The binder covers a largely nonpolar patch on an SRPBCC family protein from Alphaproteobacteria. A helix bearing methionine, leucine and alanine forms one side of the patch, strands and loops form the other, and a few charged residues line the rim.

Target sequence: MMVSITKKVAVSDGWAAWQAAYDFGNAHHAFAGVLADCTLEDDVRMVTFTNGMVVKERLIGIDEGRRRIAYAVIDGPFAHHNASFQIRDNGVGGGVMIWTCDILPDEASAMVEPLMQAGIEAFARNLEAVT

Starting binder sequence: NNDDDDENLTPEQKAAKAAKVKKVLVESLGVPEEEAEKELAEATKPDSAADKYKGFNPFDARLVMLVYRVLARRKQ

Predicted complex (target, then binder):
Amino acid sequence: MMVSITKKVAVSDGWAAWQAAYDFGNAHHAFAGVLADCTLEDDVRMVTFTNGMVVKERLIGIDEGRRRIAYAVIDGPFAHHNASFQIRDNGVGGGVMIWTCDILPDEASAMVEPLMQAGIEAFARNLEAVT
Amino acid sequence: NNDDDDENLTPEQKAAKAAKVKKVLVESLGVPEEEAEKELAEATKPDSAADKYKGFNPFDARLVMLVYRVLARRKQ
């Protein structure tokens, strides 16, 4: 059975949020505190979490017009994983960052949900620290 | 900014998180209850580090790693 997880956070600077998400090979800056390292080779980033987990994530696509980036974990413990970040503008400079993951098996939510929660909090915190 | 608002989990919060993970391990992932209790006890042992949590709570991070390892074993 599959589960879909969505996390949202308000951002005061939508452009800065998009630039942080767009920089696919430097995720460890945007997610400092949760990610310890990120290296990019072709379209696959290898991310190292502060707890020692290492996963590879393939870039699926970037839609600049919708400020949406899609990727998938390809070597994790999932039968299936896809994810996206999207920045929706509020028309006055800020916006909402929307992070969605679809995963199999649904039991993987026991690890993915807390990771996404920590990640979205780190993203917001790190973004405010630089803007 | 959030460094001054460091958070520690209470014993009750830790127990609730561990119970939730145990339920998933035993009821959904087929881990024998005795084995799940042993793995949870190991994953949740107090560390000697005095570091305050800054981004990824160490207790949560250890539980995530436990679930990750169990899922990885089943995928093989």

In the starting design, the binder's fourth helix lays Val64, Val67, Tyr68 and Leu71 across a surface that includes the target's Met53, Pro77, Met111 and Leu115. The binder's second helix rests near the target's Glu107, and a binder loop brings Phe56 against the target's Val34, Leu115 and Ala118. All structures here are predicted, and every statement about binding comes from a computed assessment of those models, not from measurement. Each round makes one edit to the current lead, initially the starting design.

Round 1 tries G55M in the binder's loop, and computed binding goes down sharply. Gly55 only grazes the target's Gly33, Val34, Ala118 and Arg125, yet with methionine the binder can no longer be placed reliably. The loop may need glycine's flexibility, or there may be no room for a side chain.

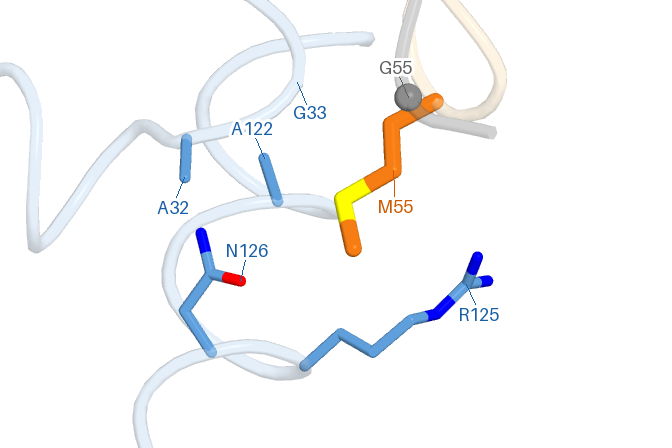
G55M beside the target's Gly33, Ala122 and Arg125, with the old side chain in gray, the new one in orange and target residues in blue. Dashes in these pictures mark polar contacts in a single prediction; the text follows the consensus of the predictions, so the two can differ.

Round 2 makes V64T in the fourth helix, and the predicted effect is negative. Valine sits against the target's Met53, Met111, Pro114 and Leu115, while threonine keeps only Met111 and Leu115. The two side chains have nearly the same shape, so the likely cost is a hydroxyl placed among nonpolar neighbors.

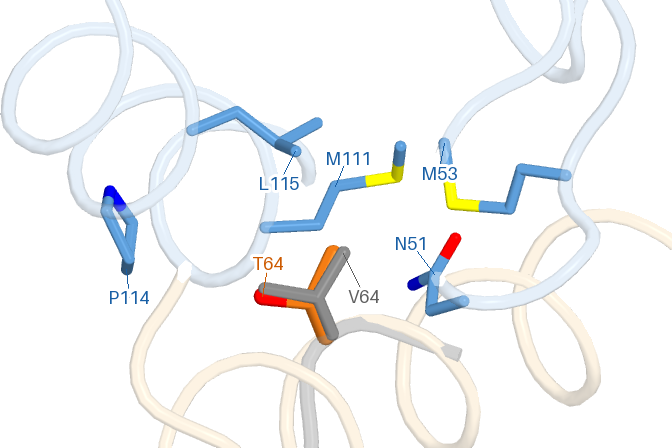
V64T among the target's Met53, Met111, Pro114 and Leu115.

With F56N in round 3, predicted binding is greatly reduced. The phenylalanine ring in the binder's loop covers the target's Val34, Leu115 and Ala118, and the asparagine variant has no dependable docking position. A small polar amide is probably a poor cover for these hydrophobic residues.

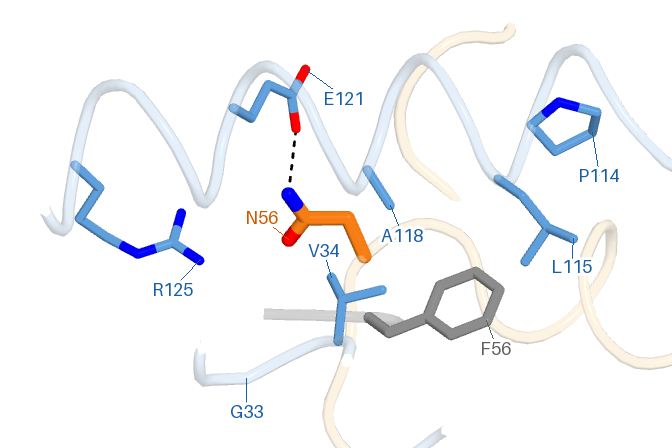
F56N near the target's Val34, Leu115 and Ala118.

Round 4 returns to the loop glycine with G55Q, which underperforms in silico by a wide margin. The light touches around the target's Gly33 and Arg125 again give way to an uncertain placement. Polar glutamine fares like nonpolar methionine, which points to bulk or backbone geometry as the problem.

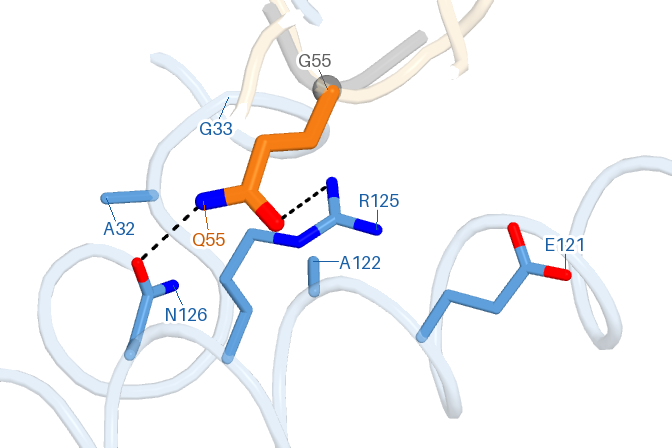
G55Q with the target's Gly33, Glu121 and Arg125.

V64L, in round 5, leaves predicted binding essentially unchanged. Leucine holds on to the target's Met53, Met111 and Leu115 but lets go of Pro114. The binder also shifts: its Lys20 and Lys23 take over contacts around the target's Glu107 and Ala110 from Val24, Ser28 and Leu29. Taken with the threonine result, this suggests that nonpolar character matters more here than exact size. The lead keeps valine.

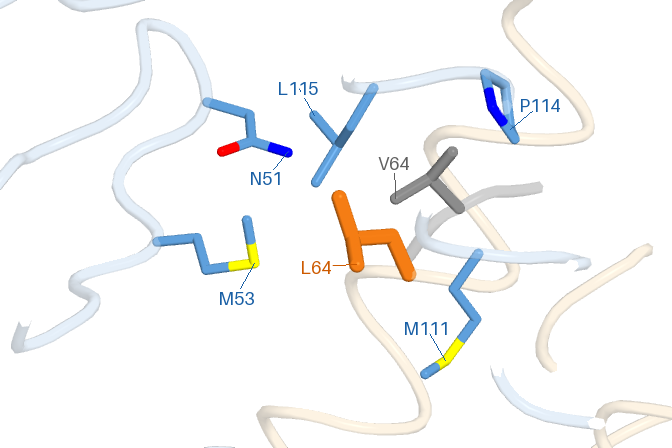
V64L facing the target's Met53, Met111 and Leu115.

In round 6, F56Y is predicted to be harmful. Tyrosine meets the same target residues as phenylalanine, namely Val34, Leu115 and Ala118, so the contacts do not explain the drop. The added hydroxyl may be awkward to accommodate on this nonpolar surface.

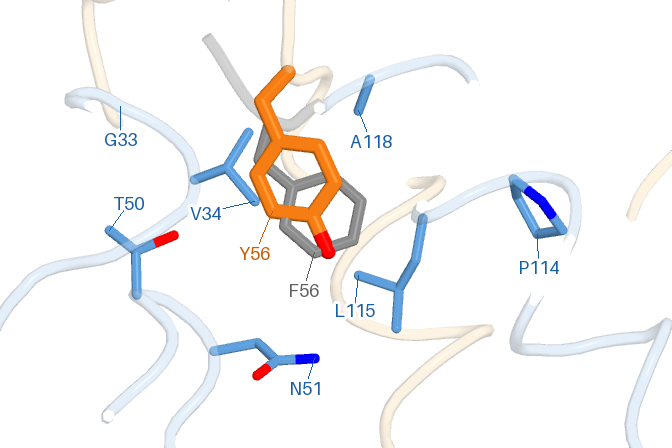
F56Y against the target's Val34, Leu115 and Ala118.

Round 7 tests F56P, and the predicted effect is strongly negative. The ring that lay on the target's Val34, Leu115 and Ala118 is gone, and the model finds no convincing complex. Proline is nonpolar, but it has little reach and may force the loop out of shape.

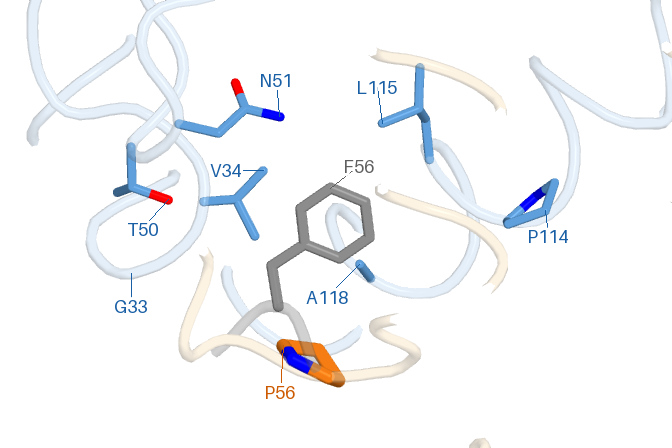
F56P near the target's Val34, Pro114 and Leu115.

Round 8 introduces L71Y in the fourth helix, and computed binding goes up. Leucine touched the target's Pro77, Ala108 and Met111, whereas tyrosine lies along the loop of Asp75, Gly76 and Pro77 and forms a hydrogen bond to Asp75. A flat ring plausibly suits the glycine and proline surface. The binder shifts too, with the same exchange of second-helix contacts as in round 5, where it came with no predicted gain. Tyr71 is carried forward in the new lead.

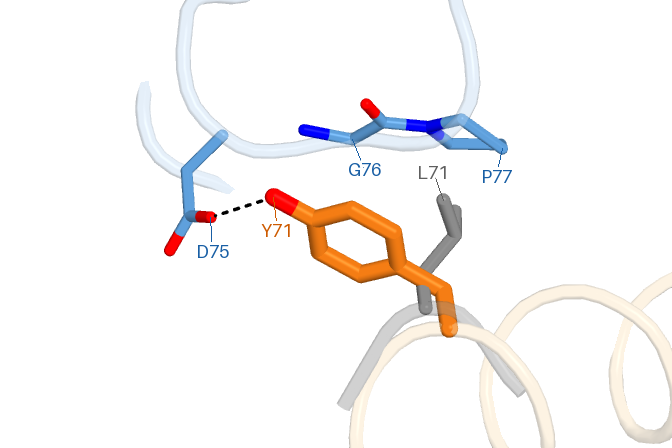
L71Y at the target's Asp75, Gly76 and Pro77, with the old binder laid onto the new pose.

K17Y, in round 9, is predicted to be very harmful. Lys17 in the second helix just brushes the target's Ala110, but tyrosine leaves the whole binding arrangement in doubt. So slight a contact does not account for a loss this large.

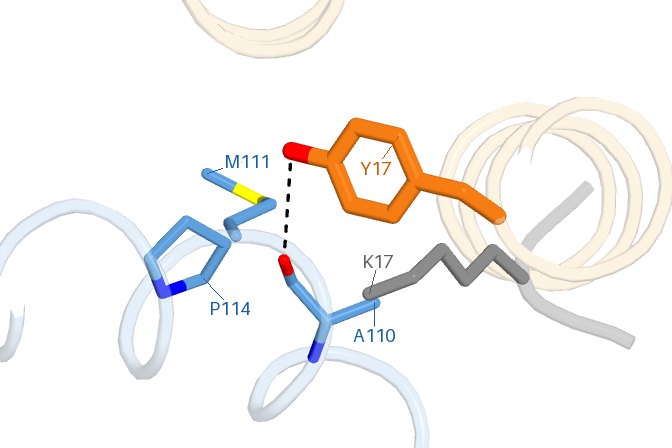
K17Y near the target's Ala110, Met111 and Pro114.

Round 10 tries L29I in the second helix, and it is predicted to be harmless. Leu29 now rests on the target's Pro77, and its isomer isoleucine does the same. The binder's Ser28 picks up a hydrogen bond to the Pro77 backbone and a contact with the target's Pro105, without a net computed benefit. Leucine stays.

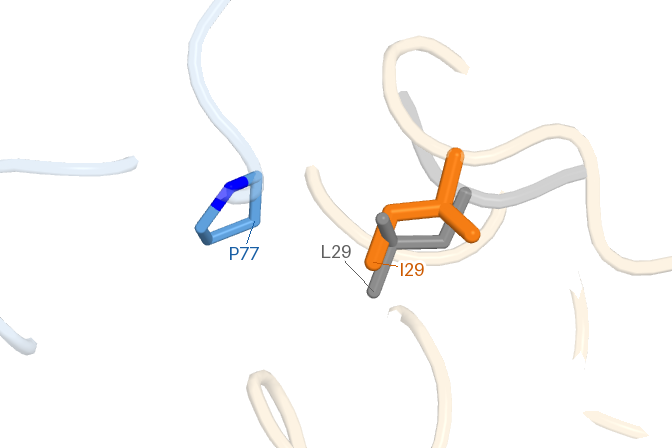
L29I next to the target's Pro77.

After Y71F in round 11, predicted binding is about the same. Phenylalanine still lies along the target's Asp75, Gly76 and Pro77 but cannot form the hydrogen bond to Asp75. The gain in round 8 therefore seems to come mainly from the aromatic ring. The current lead retains tyrosine.

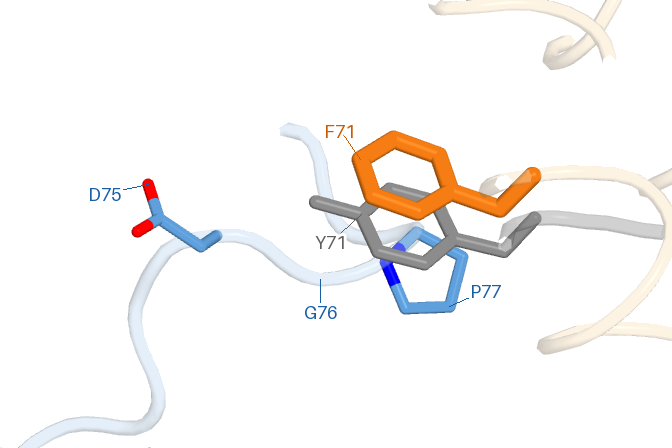
Y71F along the target's Asp75, Gly76 and Pro77.

Round 12 makes Y53I in the binder's loop, and the variant outperforms the current lead in silico. Tyrosine touched only the target's Asn51, while isoleucine also reaches Val34 and Phe49. On either side, the binder's Lys52 gains a hydrogen bond to the target's Thr50 involving the backbone, and its Lys54 pairs backbone to backbone with the target's Gly33. The compact side chain appears to fit a hydrophobic niche and let the loop settle closer. A salt bridge from the binder's Lys23 to the target's Glu107 is lost in this model. Ile53 joins the lead.

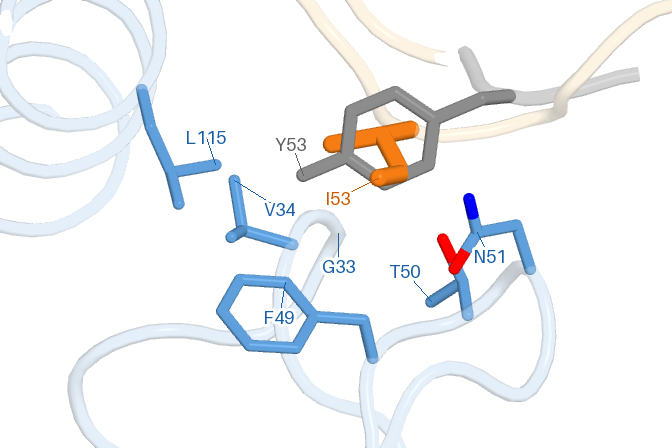
Y53I among the target's Val34, Phe49 and Asn51.

With A61K in round 13, computed binding goes down steeply. Ala61 in the fourth helix now sits only lightly against the target's Asn51, and lysine finds no lasting partner. The binder's Lys52 also loses its bond to the target's Thr50, and Ile53 comes away from Phe49 and Asn51. The long, charged side chain probably displaces the neighboring binder loop.

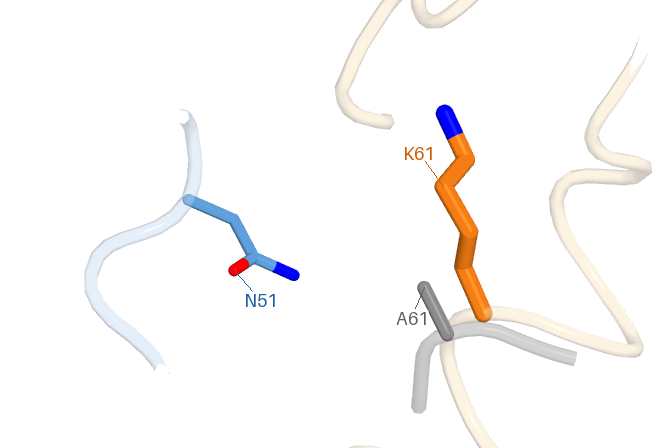
A61K beside the target's Asn51.

Round 14 brings Y68P, and predicted binding is severely reduced. The binder's Tyr68 spans the target's Met53, Val55, Pro77 and Met111 at the center of the patch, and without it no trustworthy pose emerges. Proline removes the ring and is also likely to disrupt the fourth helix, so the two effects cannot be separated.

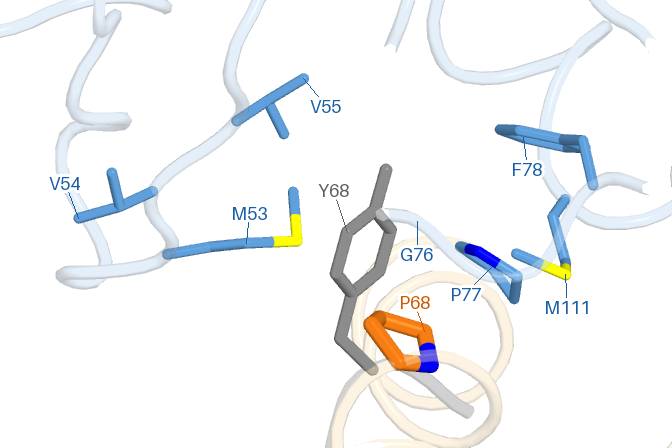
Y68P with the target's Met53, Val55, Pro77 and Met111, the variant laid onto the earlier design's pose.

The edit in round 15 is D60N, whose predicted effect is heavily negative. Asp60 in the fourth helix leans on the target's Pro114, and the similarly sized asparagine leaves the binder without a well-defined position. That contact does not explain the result, though the negative charge could matter to the binder's own structure.

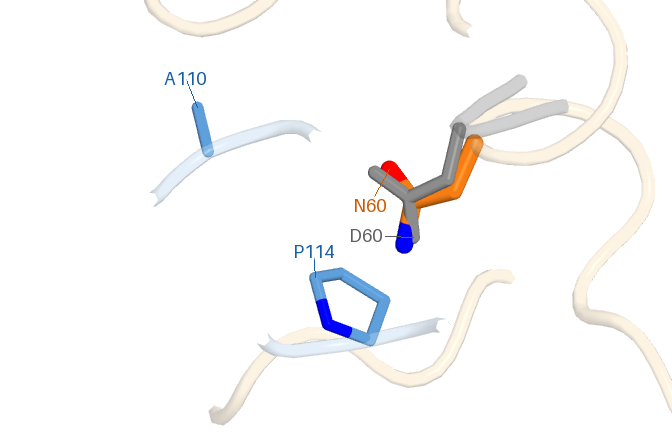
D60N near the target's Ala110 and Pro114.

Round 16 tests K54Q in the binder's loop, and the predicted effect is neutral. Lysine puts a positive charge close to the target's Arg125, whereas glutamine forms a hydrogen bond with it. Both keep the backbone bond to the target's Gly33, and the variant regains the salt bridge between the binder's Lys23 and the target's Glu107. The chemistry looks more favorable, but the edit brings no computed advantage and is not kept.

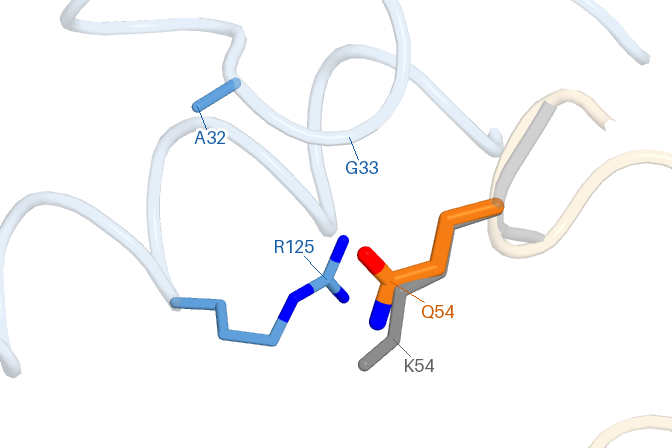
K54Q by the target's Gly33 and Arg125.

V24N, in round 17, badly underperforms the current lead in silico. Val24 in the second helix rests against the target's Glu107 and Ala108, and the asparagine variant cannot be docked with any certainty. A polar group may be unwelcome in this packing, or it may unsettle the binder's helix.

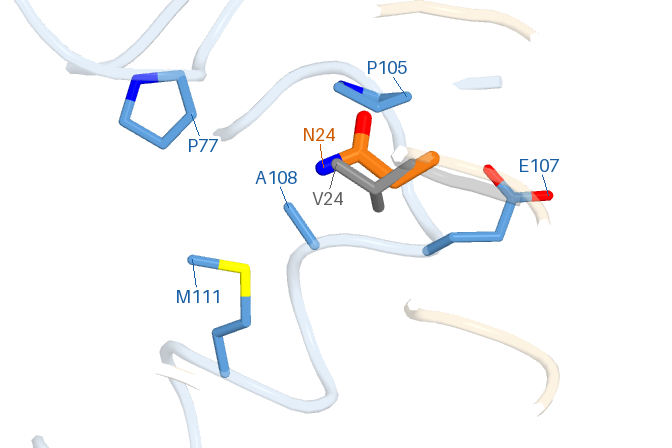
V24N near the target's Glu107, Ala108 and Met111.

Round 18 tries F56I, and predicted binding is improved. In the current lead, the binder's Phe56 lies on the target's Pro114 and Leu115, and isoleucine has the same partners, so the contacts alone do not show why. A compact branched side chain may fit the target's helix more snugly, while avoiding the polarity of asparagine or tyrosine and the constraint of proline. Ile56 is carried forward.

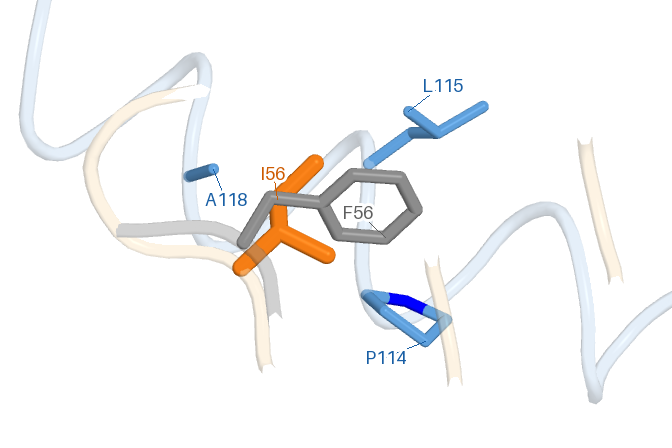
F56I against the target's Pro114, Leu115 and Ala118.

In round 19, K54E leaves computed binding about level. Glutamate replaces the like-charge pairing with a salt bridge to the target's Arg125 and preserves the backbone bond to Gly33. Positive, neutral and negative side chains all fare alike here, perhaps because water screens charges at the rim. Lysine remains.

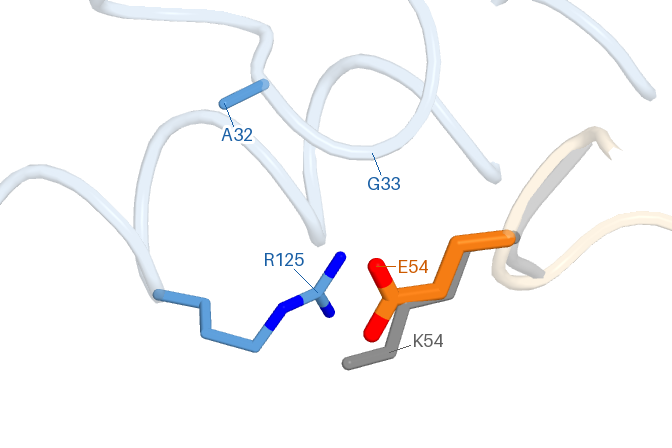
K54E by the target's Gly33 and Arg125.

The best design overall combines L71Y, Y53I and F56I. It far outperforms the starting design in silico, and its interface is predicted with confidence.

Final binder sequence: NNDDDDENLTPEQKAAKAAKVKKVLVESLGVPEEEAEKELAEATKPDSAADKIKGINPFDARLVMLVYRVYARRKQ

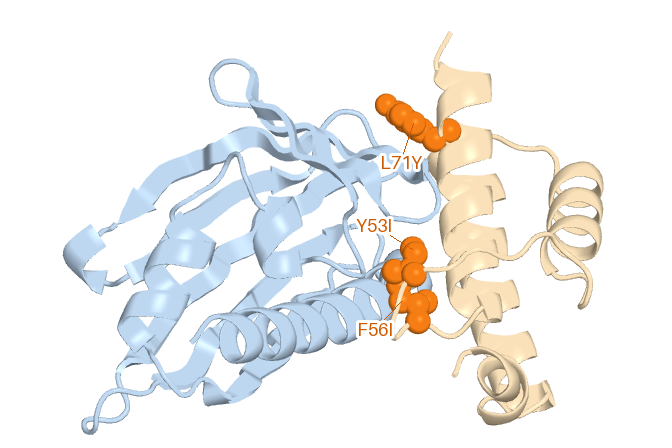
The final complex, with the target in pale blue, the binder in pale orange and the side chains that differ from the start as orange spheres.

For this target, the predictions favor a helix that presents nonpolar side chains to the middle of the patch. Binder position 64 suits valine or leucine against the target's Met53, Met111 and Leu115, with Val67 and Tyr68 extending the cover to Pro77. Position 71 does best with an aromatic ring along the target's Asp75 to Pro77, and a hydroxyl is optional. In the binder's loop, the models prefer isoleucine at 53, facing the target's Val34 and Phe49, and at 56, facing Pro114 and Leu115. The second helix contributes Val24 and either leucine or isoleucine at 29.

The predictions argue against polar replacements at binder positions 24, 56 and 64, proline at 56 or 68, and long side chains in place of Gly55 or Ala61. They also favor retaining Lys17 and Asp60, although only one alternative is tested at each. At position 54, the backbone bond to the target's Gly33 persists with every side chain tried, and pairing with Arg125 earns no predicted gain.